# Mutating an antibody Fv against a Fibrobacter family 2 glycosyl transferase

The surface this antibody covers is made of two helical stretches, the loops that follow them and a short strand. It mixes exposed leucines and histidines with charged side chains and accessible backbone. The target is a family 2 glycosyl transferase from Fibrobacter, and the sequence used may be just one domain of it.

Target sequence: MISVCMATYNGAKFIREQLKSILLQLSLEDEVIISDDSSTDNTIEIIKSFHDHRIQLFEKKHHSFSHL

Starting Fv: VH: EVQLQQSGTVLARPGASVKMSCEASGYISTGDFVHWLKKRPGQGLEWIGTIATYNGKTSYNQRFKGKAKLTAVTSTSTAYMELSSLTNEDSAVYYCTREPLFDVSTTLEIYWGQGTTLTVSS VL: DIQMTQTTSSLSASLGDRVTISCRASQDIGERITWYQQKPDGTVKLLIYYADTLGSGVPSRFSGSGSGTDYSLTISNLEQEDVANYFCQQSKSFPFTFGGGTKLEIK

The two are predicted to dock like this:
């Protein structure tokens, strides 16, 4: 079992091809753990649209003091 | 229109093997998951296993390891399941489902075959 | 194995009603749940995926909700064409497992 860890932030332009490339290399029992740093573009929507059971998406909440 | 056509009804004797098929038409995909399911009367659906058509890798429900063997032929868009050492407990309707993984826009579609009935009788 | 439980096996309702069908997982499935509709002729259609996202061409009177272990399918403004068997599937981990189904009838 292989676990691929990724961090994402406002990556909508690239995430589809990046995930596709990773998933093509994995076994059905492997996983991709994605930690999204509160993307404001379509990054999260695109990740969810894969509907691949190997993807484990975790969304981070912005701290109010660090976000403008 | 996407269609999944499964092979026809099978009548078999105990101890035999059967190979059933699931052919997709109406689209060309660079890869999908093909899932195989078992449905017996009075029971819920059981997942048998999955094959990734883009690399031929499989995962099996532990209950079906050694019973089922999944293969796929990309050039004909056809997935196969072979069941071996048949017993009466293998009598069921078997479904294939296909989930296109790549070149999918924003909406998921999961396609279902019509089912293949297997009857094992002595 | 993750067990999926639909405690209601059949449900009878009137046209225009709002019905809710529940599905409970034996452990947290992270919203990795799909709802299917199986019509009396045996054809199966994906209704909802990722707990609350509508499948292609699914009317907006269908909706999904839930998190953790507790999930629901809601049908608003019930129509005659909604007579079907409704079942859930978890896709969090292998083996994939299914609820036993809820058959919906119209009075």
């Amino acid at each position: 079992m292989i676990s691929v860890c990724m961090a994402t932030y406002n990556g909508a332009k690239f995430i589809r091809e990046q995930l596709k490339s990773i998933l093509l290399q994995l076994s059905l029992e492997d996983e991709v753990i994605i930690s999204d740093d509160s993307s404001t573009d379509n990054t999260i929507e695109i990740i969810k649209s894969f509907h691949d059971h190997r993807i484990q998406l975790f969304e981070k909440k912005h701290h109010s003091f660090s976000h403008l | 229109e996407v269609q999944l056509q499964q092979s026809g009804t099978v009548l078999a004797r105990p101890g035999a093997s059967v190979k059933m098929s699931c052919e997709a038409s109406g689209y060309i995909s660079t890869g999908d998951f093909v899932h195989w399911l078992k449905k017996r009367p009075g029971q819920g659906l059981e997942w048998i296993g999955t094959i990734a058509t883009y690399n031929g890798k499989t995962s099996y429900n532990q209950r079906f390891k050694g019973k089922a063997k999944l293969t796929a032929v990309t050039s004909t868009s056809t997935a196969y399941m072979e069941l071996s050492s048949l017993t009466n407990e293998d009598s069921a309707v078997y479904y294939c489902t296909r989930e296109p993984l790549f070149d999918v826009s924003t909406t998921l579609e999961i396609y279902w075959g019509q089912g293949t009935t297997l009857t094992v009788s002595s | 194995d993750i067990q999926m439980t639909q405690t209601t096996s059949s449900l009878s309702a009137s046209l225009g009603d709002r019905v809710t069908i529940s599905c409970r997982a034996s452990q947290d499935i992270g919203e990795r749940i799909t709802w299917y509709q199986q019509k009396p002729d045996g054809t199966v259609k994906l209704l909802i995926y990722y707990a609350d996202t509508l499948g292609s061409g699914v009317p907006s009177r269908f909706s999904g909700s839930g998190s953790g272990t507790d999930y629901s399918l809601t049908i608003s403004n019930l129509e005659q064409e909604d007579v079907a068997n409704y079942f859930c599937q978890q896709s969090k981990s292998f083996p994939f497992t299914f609820g036993g189904g809820t058959k919906l009838e119209i009075k």

Every structure and every effect on binding described here is a computed prediction, with no measurement behind it. Antibody residues carry the prefix VH or VL, and residues without a prefix belong to the target. Numbering runs sequentially along each chain and follows no antibody scheme. Each mutant is built on and compared with the template, the best design so far, which begins as the starting Fv.

## VH S59G, VH F102Y and VL Y49D

VH S59 in CDR-H2 rests against L28 and hydrogen bonds to E29. VH F102 in CDR-H3 lies on helical K20 and L24, and the framework residue VL Y49 touches H51.

Predicted binding is weaker, and the template stays. The mutant has no reliable docked arrangement to inspect. Losing the serine hydroxyl, adding a hydroxyl near a leucine or replacing a ring with a charge could each be responsible.

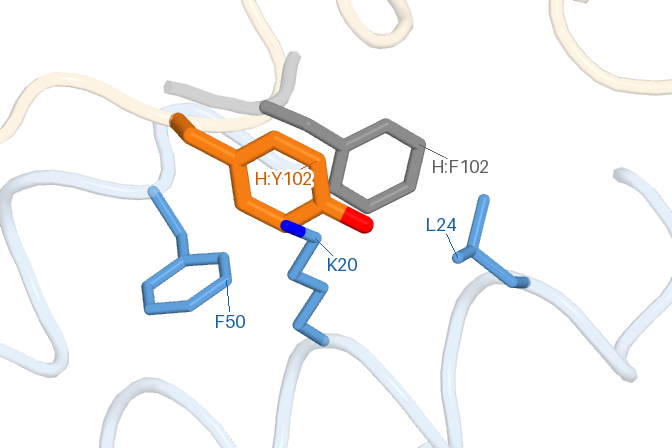
VH F102Y beside target K20, L24 and F50, with the old side chain gray, the new one orange and target residues blue, as in all close-ups. The close-ups each come from a single predicted structure, whose polar contacts are dashed; the text counts only contacts that most of the models share.

## VH F33L, VH Y54F and VL Y50V

VH F33 in CDR-H1 contacts L28, D52 and H53. VH Y54 in CDR-H2 leans on L24 and hydrogen bonds to R54 and the L23 backbone, while VL Y50 in CDR-L2 lies along K48.

This combination weakens predicted binding and is dropped. Its position on the target is uncertain. Phenylalanine lacks the hydroxyl for tyrosine's hydrogen bonds, and valine offers K48 less surface, but the three mutations cannot be judged separately.

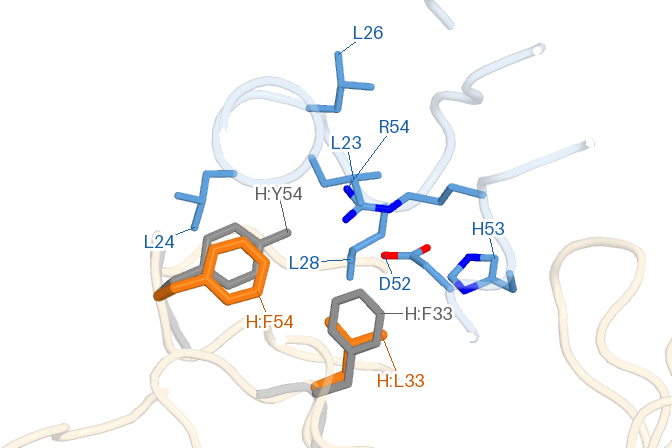
VH Y54F and VH F33L with target L23, L24, L26, L28, D52, H53 and R54.

## VH L108P

VH L108 in CDR-H3 sits against H51.

With proline here, predicted binding is about the same, so the template keeps leucine. The proline touches both S49 and H51. VH E99 gains a hydrogen bond to H51 and VH I110 settles against it, while VH K57 leaves S27. The loop apparently tolerates a more constrained backbone, though the added contacts bring no net benefit.

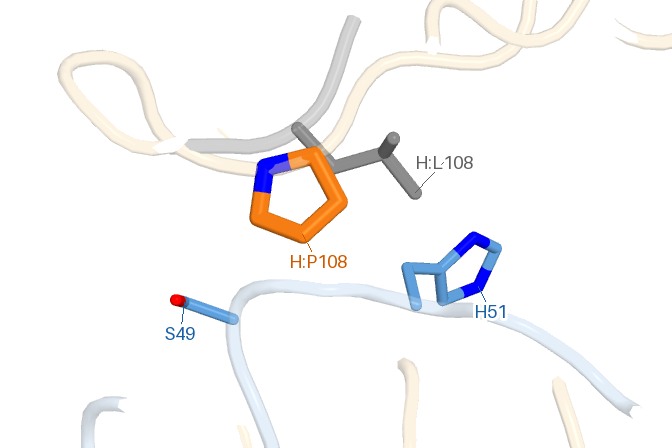
VH L108P next to target S49 and H51.

## VH F33D, VH T50F and VH N55V

VH F33 meets L28, D52 and H53, and VH T50 in CDR-H2 also touches L28. VH N55 only grazes L24 and L26.

The mutant's predicted binding is weaker, and it is set aside. No trustworthy pose emerges. An aspartate near D52 could be repelled, and a phenylalanine in place of threonine could crowd L28, but both explanations are conjecture.

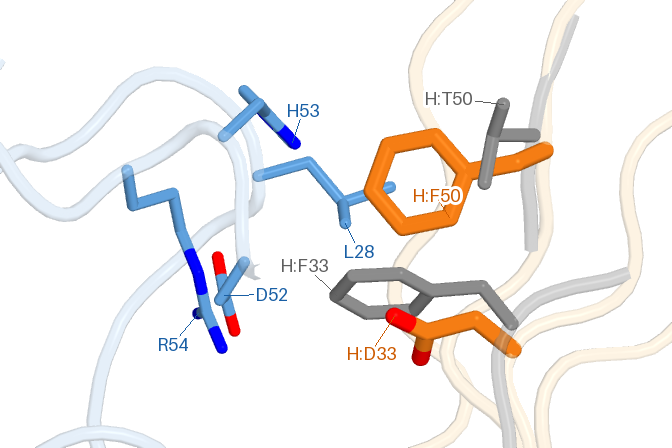
VH F33D and VH T50F, overlaid on the template's pose, with target L28, D52, H53 and R54.

## VH E99N, VH V104D and VH L108P

All three mutations fall in CDR-H3. VH E99 has only glancing contact with F50 and H51, VH V104 hydrogen bonds to R16 through its backbone, and VH L108 touches H51.

Predicted binding is stronger, and this mutant becomes the template. VH N99 lies against H51 and hydrogen bonds to its backbone, and VH P108 spans S49 and H51. VH D104 ends up near the like-charged E17. Elsewhere, VH Y54 bonds to the L26 backbone and the VH F102 backbone to K20, while VH K57 loses S27 and VL R32 loses its packing against H53.

Proline alone made no difference, so the gain probably needs at least one of the other mutations. A short, neutral amide that pairs with exposed backbone is a plausible contributor.

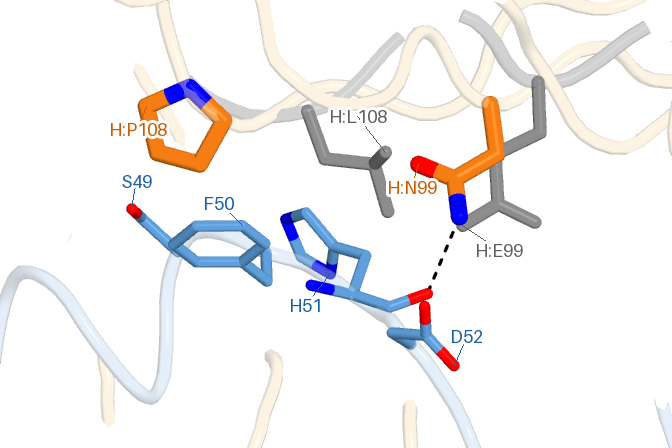
VH E99N and VH L108P with target S49, F50, H51 and D52.

## VH K57R

In the current template, VH K57 of CDR-H2 just brushes L28.

Arginine leaves predicted binding essentially unchanged and is not kept. It reaches S27, while VH N99 stops packing against H51. Exchanging one long positive side chain for another seems to matter little here.

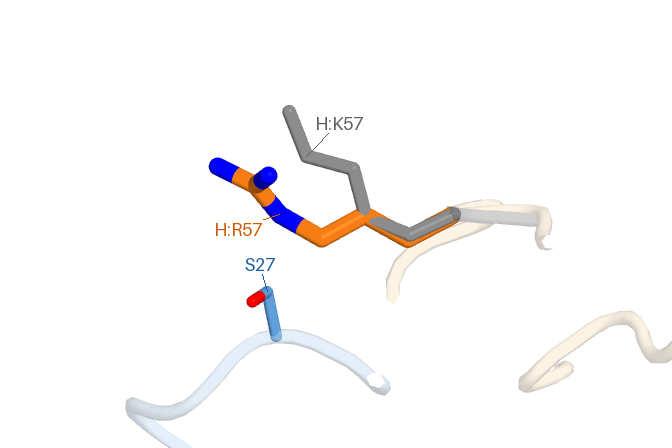
VH K57R beside target S27.

## VL F96D

VL F96 in CDR-L3 rests on H53.

Predicted binding weakens, and the model can no longer place the antibody with confidence. Phenylalanine stays. Because this is a single mutation, the loss belongs to this position. The ring probably gives H53 a nonpolar face that a small, charged aspartate cannot supply, and it may also support the pairing of VH with VL.

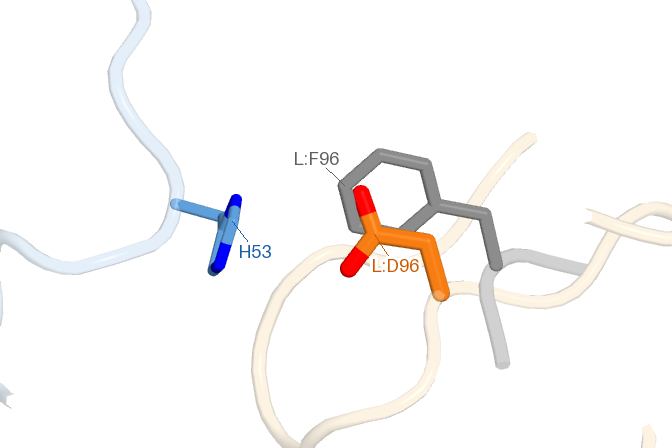
VL F96D beside target H53.

## VH D104T

VH D104 sits close to E17, pairing two negative charges.

Predicted binding holds level with threonine, so aspartate remains. VH T104 has no persistent target contact, and the bonds from VH Y54 to L26 and from VH F102 to K20 disappear. Either the repulsion is mild or these losses offset its removal. The negative charge does not appear essential to the earlier gain.

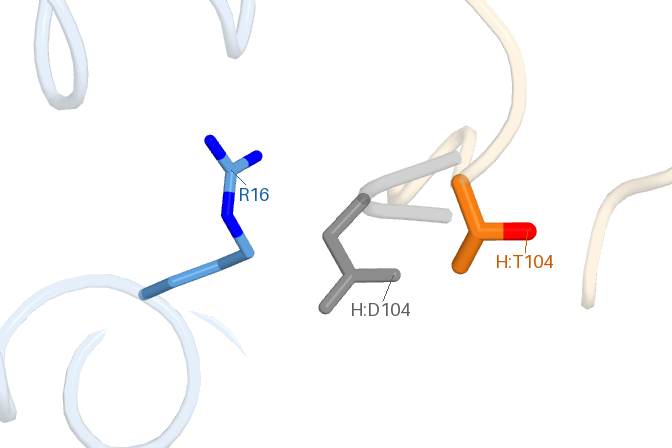
VH D104T with target R16.

## VL Y50G, VL T53D and VL F94Y

VL Y50 lies along K48, and its CDR-L2 neighbor VL T53 makes no lasting target contact. VL F94 in CDR-L3 touches L28 and H53.

The result is weaker predicted binding, and the template is unchanged. VL Y94 keeps both contacts, adds E29, and hydrogen bonds to H53 and the L28 backbone. Neither VL G50 nor VL D53 engages the target, and VL K92 loses its bond to Q56. Stripping the ring from K48 may outweigh the new bonds, although the tyrosine at VL 94 could itself be a poor fit.

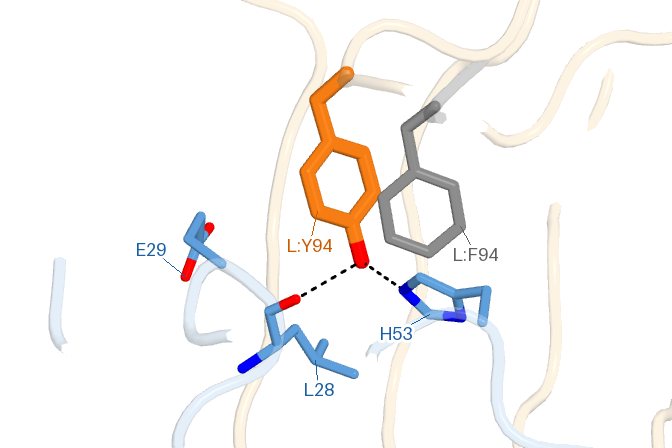
VL F94Y with target L28, E29 and H53.

## VH T106L, VL G30N and VL R32Q

VH T106 in CDR-H3 and VL G30 in CDR-L1 have no consistent target contact. VL R32, also in CDR-L1, hydrogen bonds to the backbone of H53 and I55.

Together these mutations strengthen predicted binding, and all three enter the template. VL N30 bonds to the L57 backbone and rests against F58, and VL Q32 bonds to Q56. VH L106 only skims R16, and the VH F102 backbone loses its bond to K20. Amides can both donate and accept hydrogen bonds, which may suit this strand, though no mutation is tested alone.

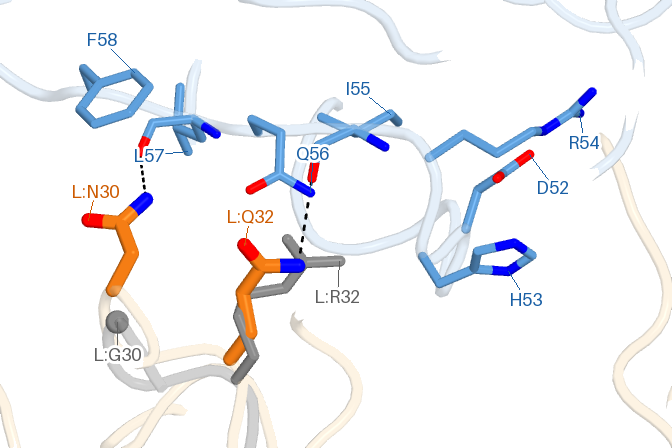
VL R32Q and VL G30N along target D52, H53, R54, I55, Q56, L57 and F58.

## VL F94L

VL F94 still bridges L28 and H53.

Leucine gives stronger predicted binding and is carried forward. It keeps H53 but gives up L28. VH L106 now meets I46 and the VL K92 backbone bonds to Q56, while VL Y49 leaves H51. The gain belongs to this one mutation, yet its own contacts do not explain it. A somewhat smaller nonpolar side chain may let the surrounding loops seat better.

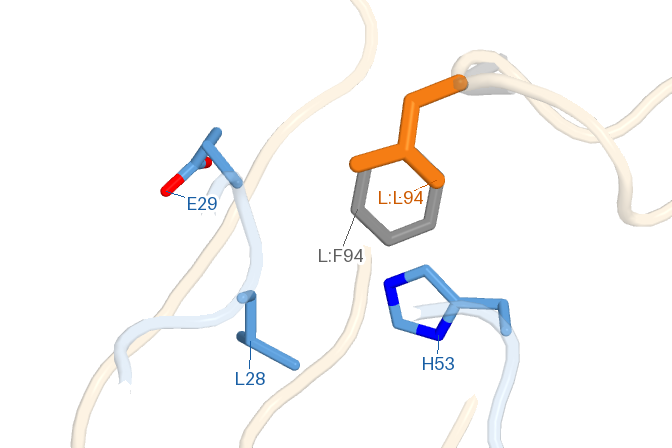
VL F94L with target L28, E29 and H53.

## VH F33Y, VH T58Y and VH F102W

VH F33 contacts L28, D52 and H53, and VH T58 in CDR-H2 lightly touches L28 and E29. VH F102 covers K20, L23, L24 and F50.

Predicted binding comes out weaker, so none of these is kept. VH Y33 hydrogen bonds to D52 and R54 but loses H53, and VH Y58 remains peripheral. VH W102 lies against R16, K20 and F50, leaving L23 and L24 to VH L101, and VL Y49 returns to H51. Tryptophan may be too large for the site phenylalanine fills, but either tyrosine could share the blame.

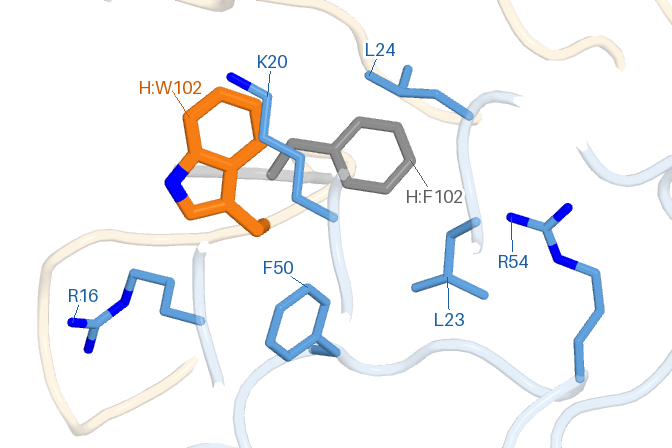
VH F102W with target R16, K20, L23, L24, F50 and R54.

## VH S59W

VH S59 touches L28 and hydrogen bonds to E29.

Predicted binding is far weaker with tryptophan, and serine stays. The new side chain keeps both interactions and adds S27. VH K57 bonds to S27, VH N99 bonds to the F50 backbone, and VL Y49 meets H51. However, VH F33 loses D52 and H53, and VH Y54 comes off L24. The bulky ring likely pushes neighboring parts of VH out of position.

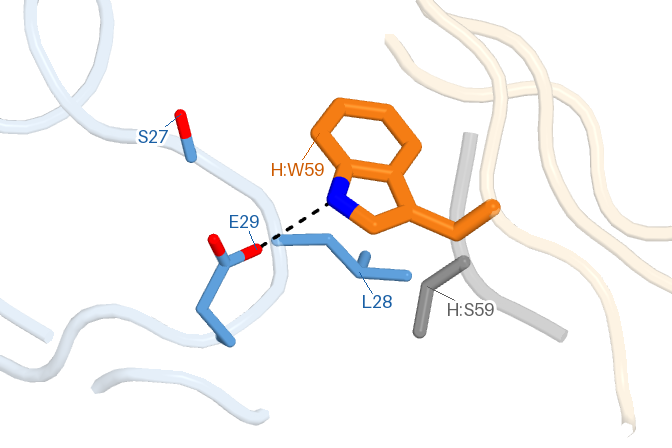
VH S59W with target S27, L28 and E29.

## VH F33L, VH K57Q and VH D103T

VH F33 lies against L28, D52 and H53, and VH K57 now touches S27. VH D103 in CDR-H3 makes marginal contact with R16.

This mutant has stronger predicted binding and becomes the template. VH L33 only grazes L28, D52 and R54. VH Q57 keeps S27 and hydrogen bonds to the L28 backbone. The backbones of VH T103 and VH S105 bond to R16, VH N99 bonds to the F50 backbone, and VH L106 reaches E45, while VH F102 loses L23.

The new hydrogen bonds may account for the gain. VH F33L also appeared in a mutant with weaker predicted binding, so its own effect is unresolved, but a ring is evidently not required there.

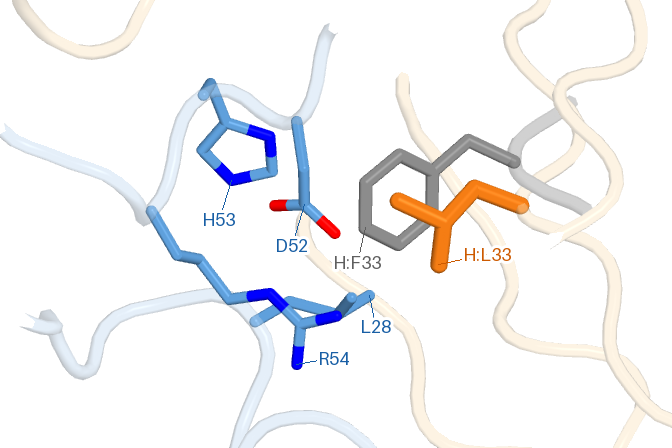
VH F33L with target L28, D52, H53 and R54.

## VH L33S, VL Y49Q and VL L94V

VH L33 sits at the fringe of L28, D52 and R54. VL Y49 now lies against K48, and VL L94 against H53.

The three mutations make predicted binding far weaker and are discarded. VL Q49 touches H51 and hydrogen bonds to it and to the F50 backbone, but VH S33 and VL V94 lose hold of the target. VH N99 trades its F50 bond for packing against H51, the VH D104 backbone releases R16, and VH P108 leaves S49. VL E31 also approaches the like-charged E59. Valine may be too short to reach H53, and the combined loss of nonpolar surface probably outweighs the new bonds.

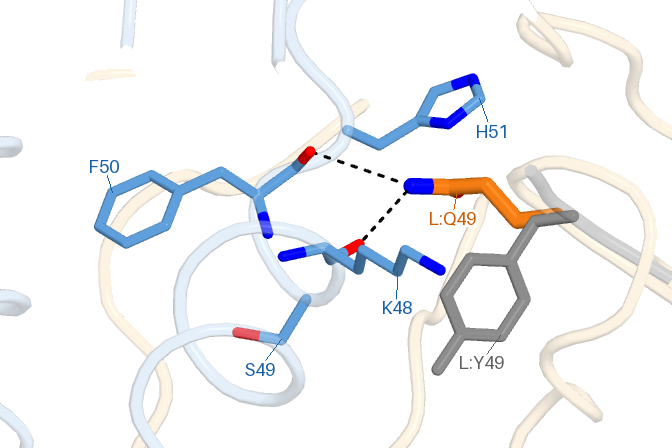
VL Y49Q with target K48, S49, F50 and H51.

## The best design

The best design is the template established by VH F33L, VH K57Q and VH D103T. It also carries VH E99N, VH V104D, VH T106L, VH L108P, VL G30N, VL R32Q and VL F94L. Its predicted binding is far stronger than that of the starting Fv, and its interface is modelled with confidence.

Final Fv: VH: EVQLQQSGTVLARPGASVKMSCEASGYISTGDLVHWLKKRPGQGLEWIGTIATYNGQTSYNQRFKGKAKLTAVTSTSTAYMELSSLTNEDSAVYYCTRNPLFTDSLTPEIYWGQGTTLTVSS VL: DIQMTQTTSSLSASLGDRVTISCRASQDINEQITWYQQKPDGTVKLLIYYADTLGSGVPSRFSGSGSGTDYSLTISNLEQEDVANYFCQQSKSLPFTFGGGTKLEIK

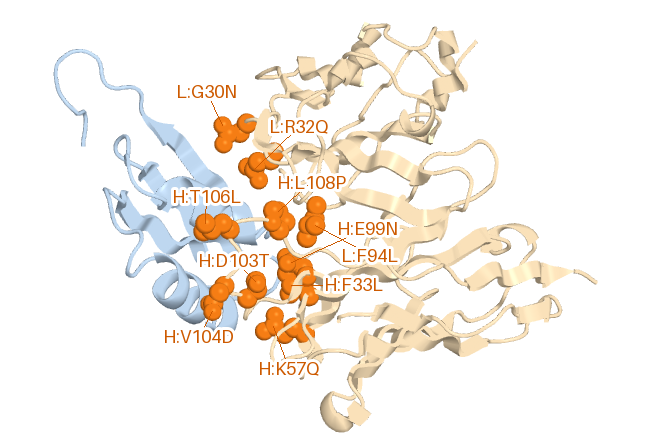
The whole final complex, with the target pale blue, the antibody pale orange and side chains that differ from the start as orange spheres.

## What this target wants from a binder

The predictions favor nonpolar cover of the right size. H53 is held by phenylalanine at VL 96 and leucine at VL 94, and small VH S59 sits beside L28 and E29. These three positions have the clearest support, from single mutations.

The remaining preferences rest on combined mutations and modelled contacts. VH F102 and VH Y54 cover L24, with the tyrosine also bonding to R54. VL Y49 and VL Y50 flank K48, VH T50 and VH A52 meet L28, and VH L106 covers E45 and I46. VH P108, VH I110 and VL T34 surround H51.

For exposed target backbone, the predictions favor neutral amides: VH N99 at F50 and H51, VH Q57 at L28, and VL N30 at L57. The CDR-H3 backbone from VH 103 to VH 105 engages R16, and VL K92 bonds to Q56.

The predictions argue against bulk at VH 59 and a negative charge at VL 96. Less directly, they disfavor enlarging VH 102, removing the rings beside K48, or shrinking VL 94 below leucine. Extra hydrogen bonds alone are a poor guide, since several mutants gain them while losing packing and have weaker predicted binding.